# Shaping a minibinder against ribonuclease VapC

Target, the bacterial ribonuclease VapC: MLIDTDVLIWHLRGNARAEGVIERGATKAISVVTYMEIAQGLRNKEEARRWQSLLANFDISVLQIEERVSSKAMFWMDEFALSHGLEIPDALIAATAETHGLVLLTGNSSDYRFLPGLTIKPFKP

Starting binder, 64 residues: SARRARRQVWIFLLFRGESLPPELLRILEDFASDGDADLDDFYRQLAEDSDDPAVAELIEAIER

Here is the predicted structure of the unmutated complex.
Amino acid sequence: MLIDTDVLIWHLRGNARAEGVIERGATKAISVVTYMEIAQGLRNKEEARRWQSLLANFDISVLQIEERVSSKAMFWMDEFALSHGLEIPDALIAATAETHGLVLLTGNSSDYRFLPGLTIKPFKP
Amino acid sequence: SARRARRQVWIFLLFRGESLPPELLRILEDFASDGDADLDDFYRQLAEDSDDPAVAELIEAIER
Repeated sequence: MLIDTDVLIWHLRGNARAEGVIERGATKAISVVTYMEIAQGLRNKEEARRWQSLLANFDISVLQIEERVSSKAMFWMDEFALSHGLEIPDALIAATAETHGLVLLTGNSSDYRFLPGLTIKPFKP
Repeated sequence: SARRARRQVWIFLLFRGESLPPELLRILEDFASDGDADLDDFYRQLAEDSDDPAVAELIEAIER
């Protein structure tokens, strides 16, 4: 299971529904895009240390953008950016899930459901 | 875009949500959880309901 940014944050904030869904999942993984977006939003070194502790404590793997991921995202941007407003971070997150054969767990399924070959599990907090 | 804004609100809330006034927290969570939320309406609501310095910081993060 690849965990989208919103669900990850619900989980890290202690949401019981997120914990239940994620604990039952086979894999706790995030895209490096999710990692970098959170890192960019940190205010100081204390928050950076807390972020690293949360990753370790929740046993979260970070999946890199390999060539096949970037190629899939590029293809989807060509197909869907103009028609559906697909944005670069979402394209890369979705491509990470698709190329690894992972289900994308997200609270924003409407942002992804038009992408062919992607399996989505909707989350409601 | 509203999609990007929702993501930035979630990131903002990760460590800052507990320190926010309850009404501001509710506004942020409602916006970020609603896939159909309008960004212009969100900005107007923030301007009407909060003089909190965190509002300016959040808007800067969204527009970054």

The site combines an acidic pocket (target Asp4, Glu37 and Asp90), a largely hydrophobic groove (target Ile9, Leu12, Ile38, Leu42 and Leu54), and a rim bearing target Trp10, Arg13 and Arg43. The binder's first helix lies across it.

All structures and outcomes here are computed predictions, untested by experiment. Each mutant is compared with the parent, the best design so far. Residues belong to the binder unless assigned to the target.

## The first helix and the chain ends

What happens if Arg7 goes to Ser, Trp10 to Tyr and Ile11 to Met? Arg7 forms salt bridges in the acidic pocket, Trp10 rests on target Asp6, Ile9 and Trp10, and Ile11 meets target Glu37 and Ile38.

Result: The mutant is much less likely to bind, by the model, and cannot be placed reliably. Reshaping several central side chains may spoil the fit, but none can be singled out.

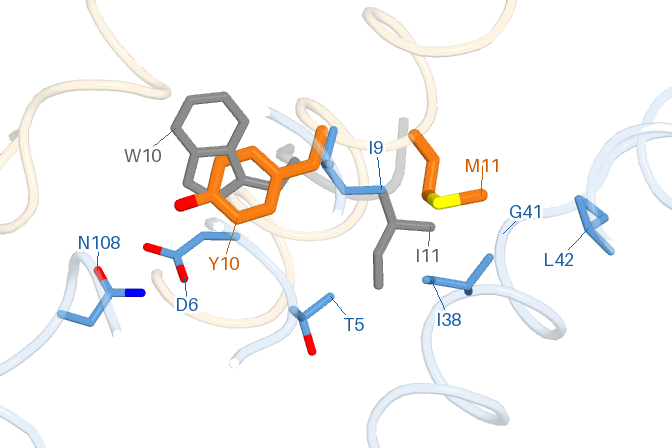
Ile11 to Met and Trp10 to Tyr near target Asp6, Ile9 and Ile38, with old side chains gray, new ones orange and target residues blue. Dashes in these pictures mark polar contacts in a single prediction; some don't hold up in repeat predictions, and the text doesn't count them.

Leu13 lies against target Arg13. What does Leu13 to Met do?

Result: The model finds binding less likely, and the docking becomes uncertain. Branched leucine may cover the arginine's hydrocarbon stem better than flexible methionine.

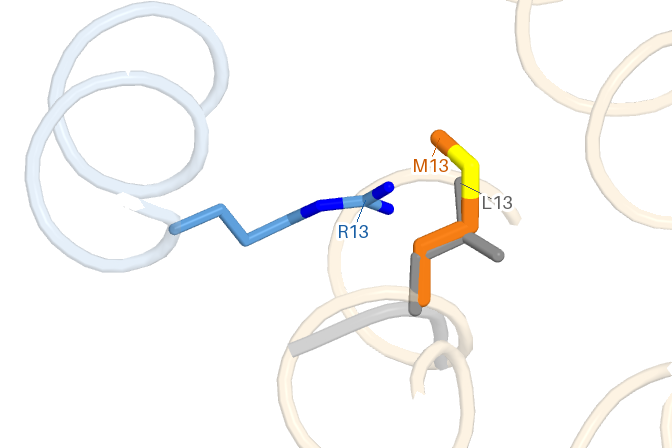
Leu13 to Met beside target Arg13.

What about Ser1 to Pro, Leu13 to Val and Arg16 to Lys? Ser1 hydrogen-bonds to target Glu87, Leu13 touches target Arg13, and Arg16 sits against the like-charged target Arg43.

Result: Predicted binding becomes much less likely, with no dependable placement. Proline lacks serine's hydroxyl and valine has less reach than leucine; either could contribute.

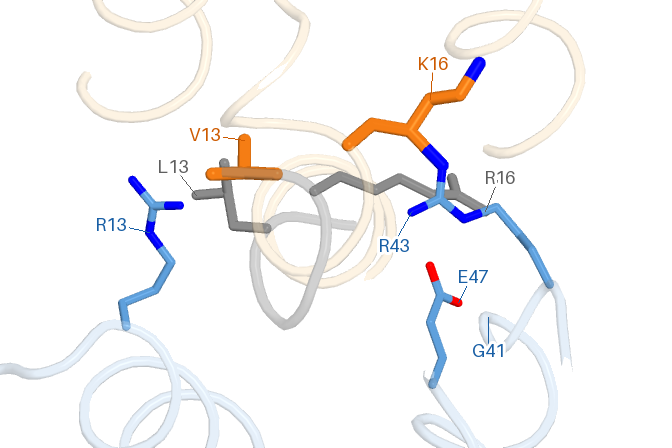
Arg16 to Lys and Leu13 to Val near target Arg13, Arg43 and Glu47.

Arg7 pairs with target Asp4, Glu37 and Asp90, while the terminal Arg64 hydrogen-bonds to the backbone of target Gln40. How do Arg7 to Ile and Arg64 to His fare?

Result: By the model, this mutant is much more likely to bind, and it becomes the parent. Ile7 rests against target Glu37, and His64 makes no lasting contact. Arg3 leaves target Gly85 and Asp111 to pair with target Glu37 and touch target Pro89, while Leu14 reaches target Leu54. The pocket may prefer one arginine to two, though the replacements are not tested separately.

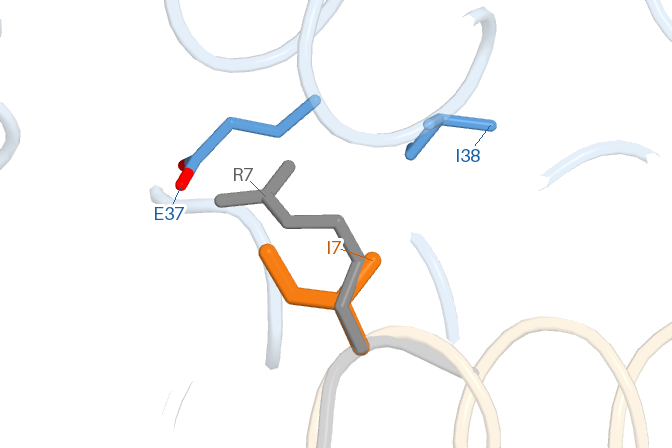
Arg7 to Ile by target Glu37 and Ile38, with the old binder laid onto the new pose.

## The second helix and the rim

Ser33, in the second helix, only grazes target Trp10 and Asn108. What follows from Ser33 to Trp?

Result: The mutant is much less likely to bind, by the model. Trp33 contacts target Asp6, Ile9 and Trp10, but the binder's Trp10 and Glu29 both lose hold of target Trp10. The bulky ring probably displaces better packing.

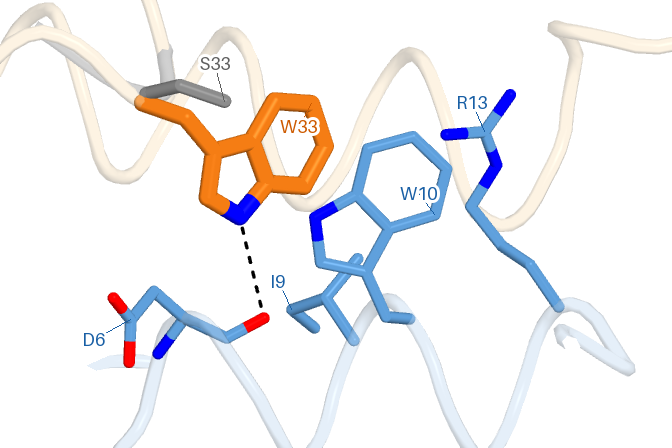
Ser33 to Trp among target Asp6, Ile9, Trp10 and Arg13.

And Ser33 to Gln, at the same lightly touching position?

Result: The model rates this mutant more likely to bind, so it is the new parent. Gln33 hydrogen-bonds to target Asp6 and Trp10. Its slender amide side chain seems to reach partners that serine cannot, without tryptophan's crowding.

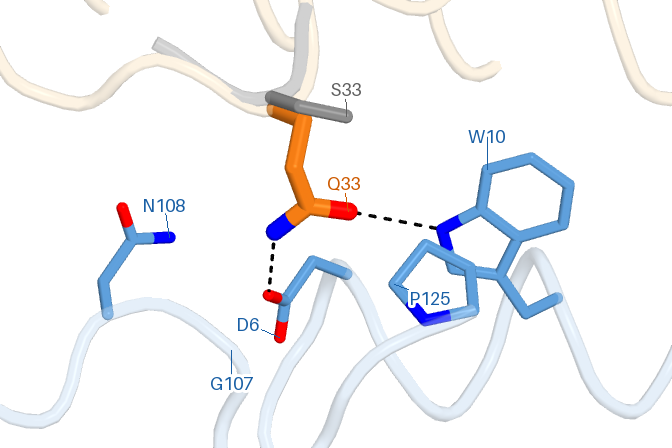
Ser33 to Gln near target Asp6, Trp10 and Asn108.

Arg16 still holds a positive charge close to target Arg43. What comes of Arg16 to Asn?

Result: Binding is predicted to be much less likely. Asn16 only brushes target Arg43 and Glu47, Gln8 loses its backbone hydrogen bond with target Gly41, and Leu14 leaves target Ile9. These losses along the helix may outweigh any relief from repulsion.

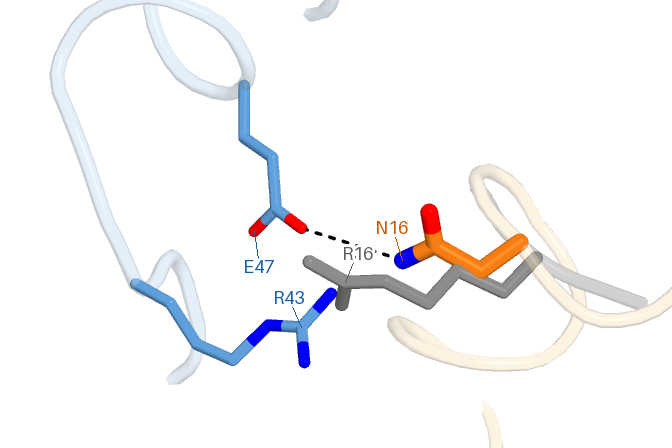
Arg16 to Asn near target Arg43 and Glu47.

## The acidic pocket and the supporting helices

Arg3 bridges target Glu37 and Asp90, whereas Pro21 and Ala54 have no regular target partner. What do Arg3 to Pro, Pro21 to Ser and Ala54 to Ser do together?

Result: The model makes this mutant much less likely to bind. None of the new residues engages the target, and Ile7 slips off target Glu37. Removing the pocket's positive partner is a plausible cause, though not an isolated one.

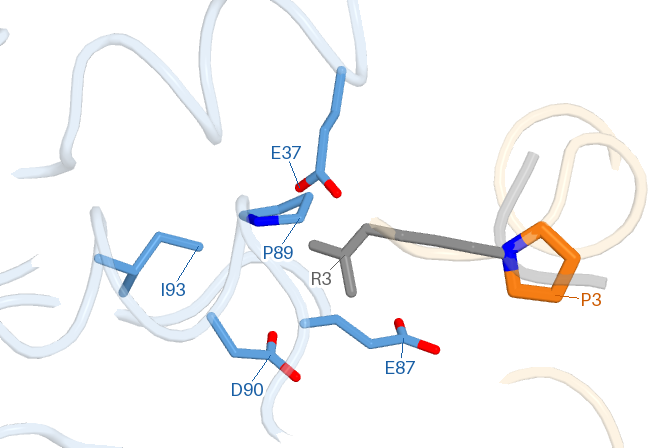
Arg3 to Pro near target Glu37, Pro89 and Asp90.

How about Leu13 to Phe, Glu29 to Ser and Ala61 to Val? Leu13 and Glu29 meet target Arg13, through packing and a salt bridge respectively. Glu29 also touches target Trp10, and Ala61 skims target Arg43.

Result: The modelled chance of binding falls sharply, and no clear docking emerges. Changing both partners of target Arg13 may be responsible.

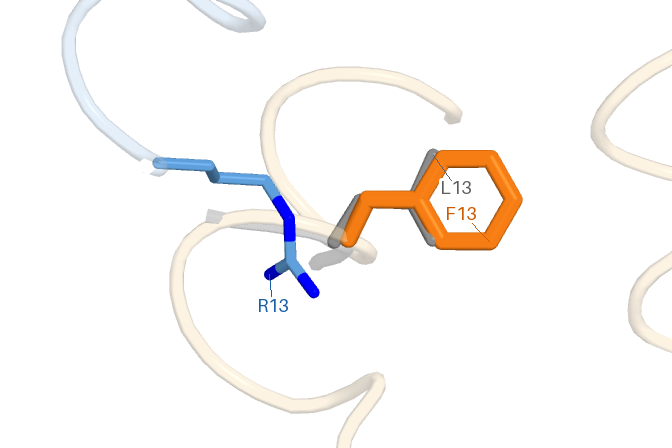
Leu13 to Phe beside target Arg13.

Asp49, in the third helix, makes no steady contact with the target. Does Asp49 to Phe matter?

Result: This mutant is much less likely to bind, by the model. Phe49 also stays clear of the target, yet Gln8 loses target Gly41 and Phe15 loses target Trp51. The effect seems indirect, and the contacts do not reveal its origin.

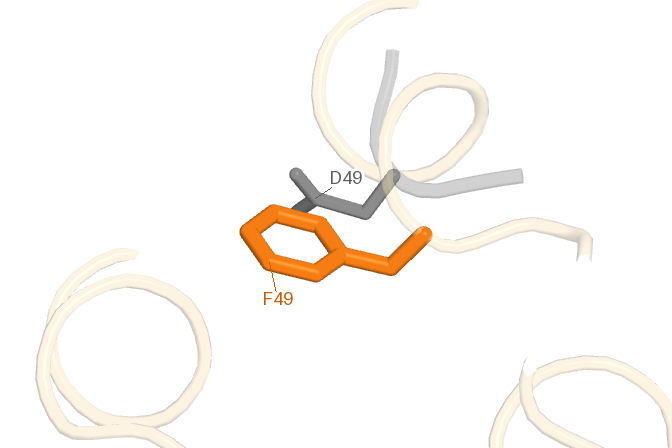
Asp49 to Phe, with no target residue near enough to draw.

What if Ile7 goes to Arg, Gln8 to Arg and Ile59 to Val? Ile7 touches target Glu37, Gln8 hydrogen-bonds to the backbone of target Gly41, and Ile59 has no target partner.

Result: The model judges binding much less likely, and the binder shifts. Arg7 pairs with target Glu37 and Asp90, Arg3 loses target Glu37 and Pro89, and Arg8 merely brushes target Gln40. This fits competition between Arg3 and Arg7, although the lost Gln8 bond could matter too.

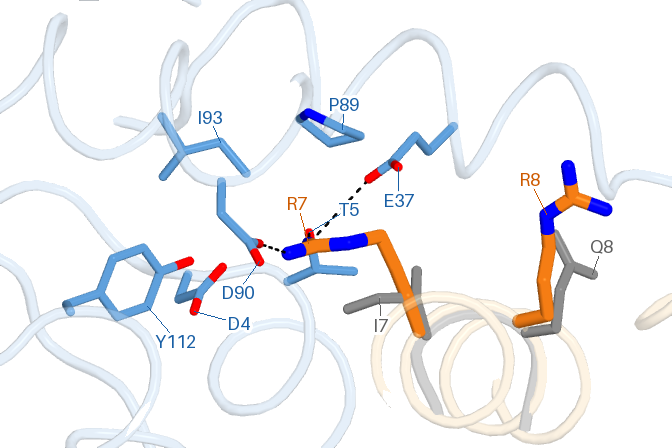
Ile7 to Arg and Gln8 to Arg, with target Asp4, Glu37 and Asp90 drawn and the old binder laid onto the new pose.

## The groove and its edges

Phe15 nestles among target Leu42, Glu47, Arg50, Trp51 and Leu54, and Glu29 pairs with target Arg13. What is the effect of Phe15 to Tyr with Glu29 to Asp?

Result: Binding is much less likely, by the model, and the placement is unreliable. The added hydroxyl may not fit the recess, or the shorter acid may miss its partner.

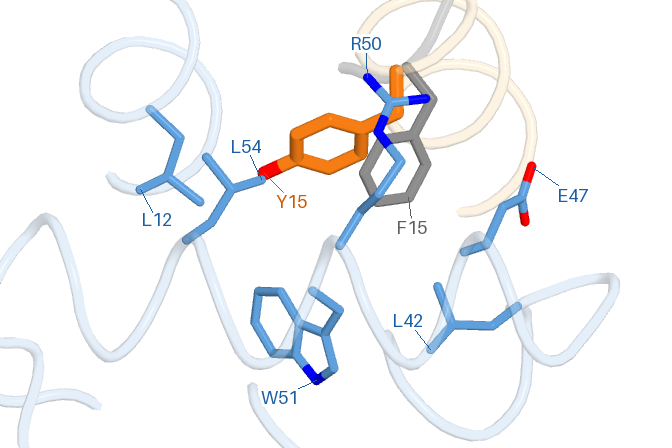
Phe15 to Tyr among target Leu42, Arg50, Trp51 and Leu54, with the mutant laid onto the parent's pose.

What of Arg4 to Asp, Gln33 to Leu and Glu60 to Trp? Arg4 has no steady partner, Gln33 hydrogen-bonds to target Asp6 and Trp10, and Glu60 grazes target Arg43.

Result: The mutant is predicted to be much less likely to bind and finds no settled position. Leucine cannot make glutamine's side-chain hydrogen bonds, and the new Asp4 brings negative charge toward an acidic site; both may hurt.

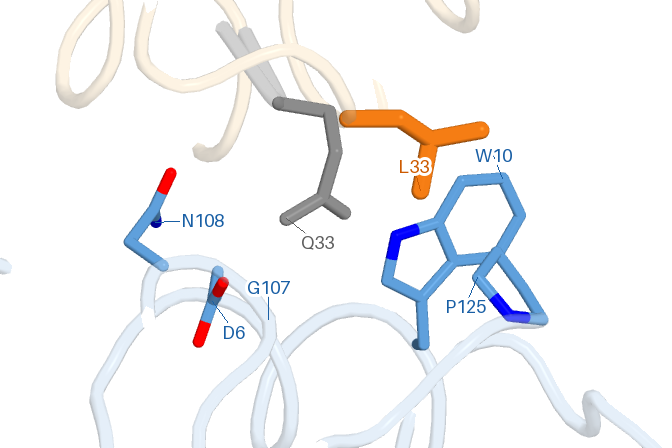
Gln33 to Leu near target Asp6, Trp10 and Asn108.

Leu14 sits against target Ile9, Leu12 and Leu54, while Glu60 hardly meets target Arg43. How do Leu14 to Val and Glu60 to Ala compare?

Result: The model sees a far lower chance of binding and no trustworthy docking. Valine, shorter and less suited to helices, may underfill the groove, though Ala60 could share the blame.

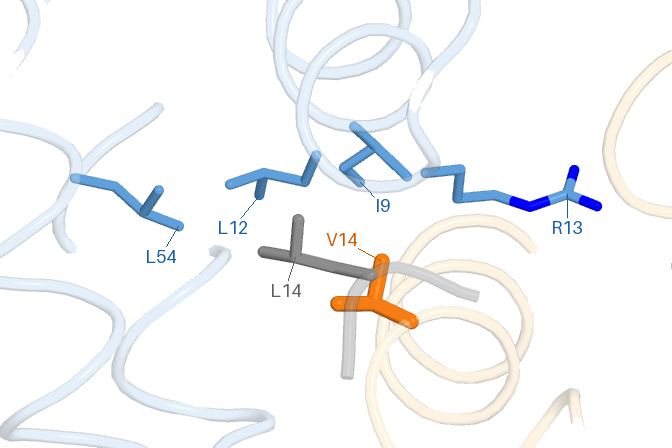
Leu14 to Val near target Ile9, Leu12 and Leu54.

What happens when Arg16 to Asn and Asp49 to Phe are combined with Leu28 to Val? Arg16 lies near target Arg43; the others have no steady target contact.

Result: This mutant is more likely to bind, by the model, and takes over as parent. None of the new residues holds the target, and Phe15 loses target Trp51. The like-charge pairing is gone, but Asn16 and Phe49 each did much worse alone, so the contacts leave the gain unexplained. Val28 is never tested alone, and the combination may act through the binder's fold.

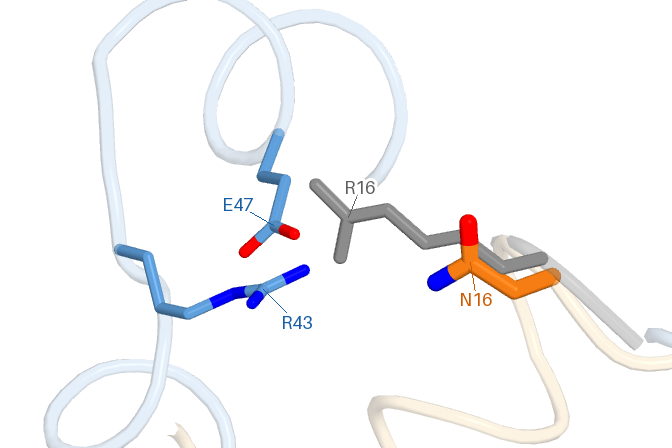
Arg16 to Asn near target Arg43 and Glu47.

Phe15 now touches target Leu42, Glu47 and Arg50. What does Phe15 to Gln do by itself?

Result: Predicted binding is much less likely, with no convincing placement. A polar amide probably cannot replace the ring's broad nonpolar surface.

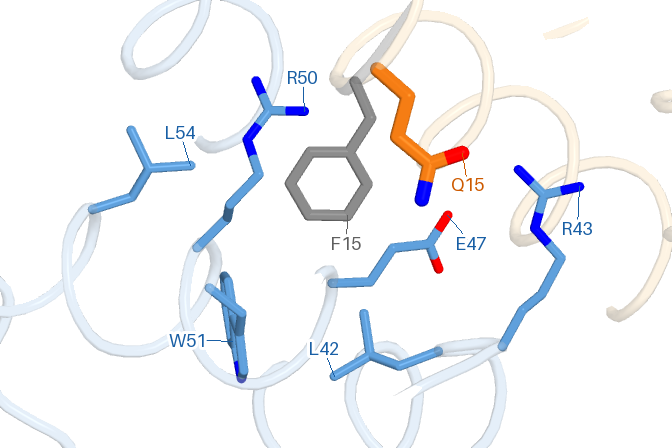
Phe15 to Gln among target Leu42, Glu47 and Arg50, with the mutant laid onto the parent's pose.

What follows from Asn16 to Arg, Gln33 to Ser and His64 to Arg, all starting residues? Gln33 hydrogen-bonds to target Asp6, Trp10 and Asn108, while Asn16 and His64 lack steady contacts.

Result: By the model, the mutant is much less likely to bind. Ser33 loses those bonds, Arg16 again faces target Arg43, and Arg64 bonds to the backbone of target Gly41 as Gln8 lets go. The loss of Gln33 probably contributes, given the earlier single replacement.

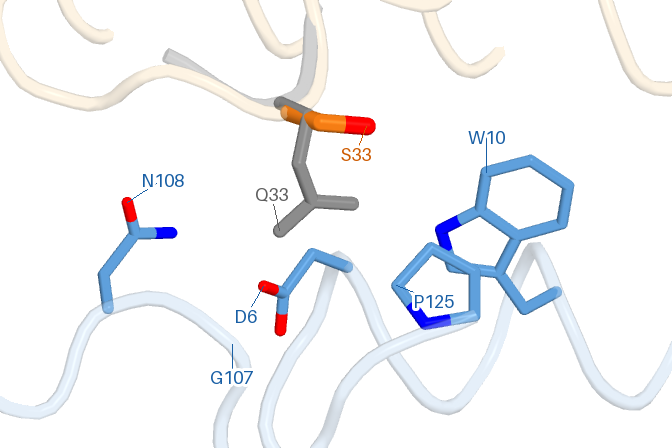
Gln33 to Ser near target Asp6, Trp10 and Asn108.

## The whole interface

The best design carries Ile7, Asn16, Val28, Gln33, Phe49 and His64. It is much more likely to bind than the start, by the model, and its interface is predicted with confidence.

Final sequence: SARRARIQVWIFLLFNGESLPPELLRIVEDFAQDGDADLDDFYRQLAEFSDDPAVAELIEAIEH

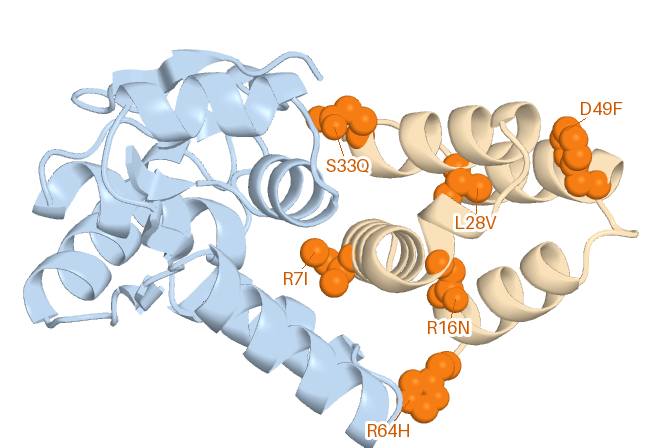
The final complex, target pale blue and binder pale orange, with side chains that differ from the start as orange spheres.

The predictions favor a first helix with Arg3 paired to target Glu37 and Asp90, a nonpolar Ile7 beside it, and Gln8 bonded to the backbone of target Gly41. Trp10, Ile11, Leu14 and Phe15 supply hydrophobic packing along the groove, and Leu13 covers target Arg13. From the second helix, Glu29 pairs with that arginine and Gln33 offers an amide to target Asp6 and Trp10. Single replacements support Leu13, Phe15 and Gln33 most directly.

The predictions disfavor a bulky ring at 33, a polar amide at 15, methionine at 13 and, less certainly, a second arginine at 7. They also caution against adopting Asn16 or Phe49 alone, since these help only as a set with Val28.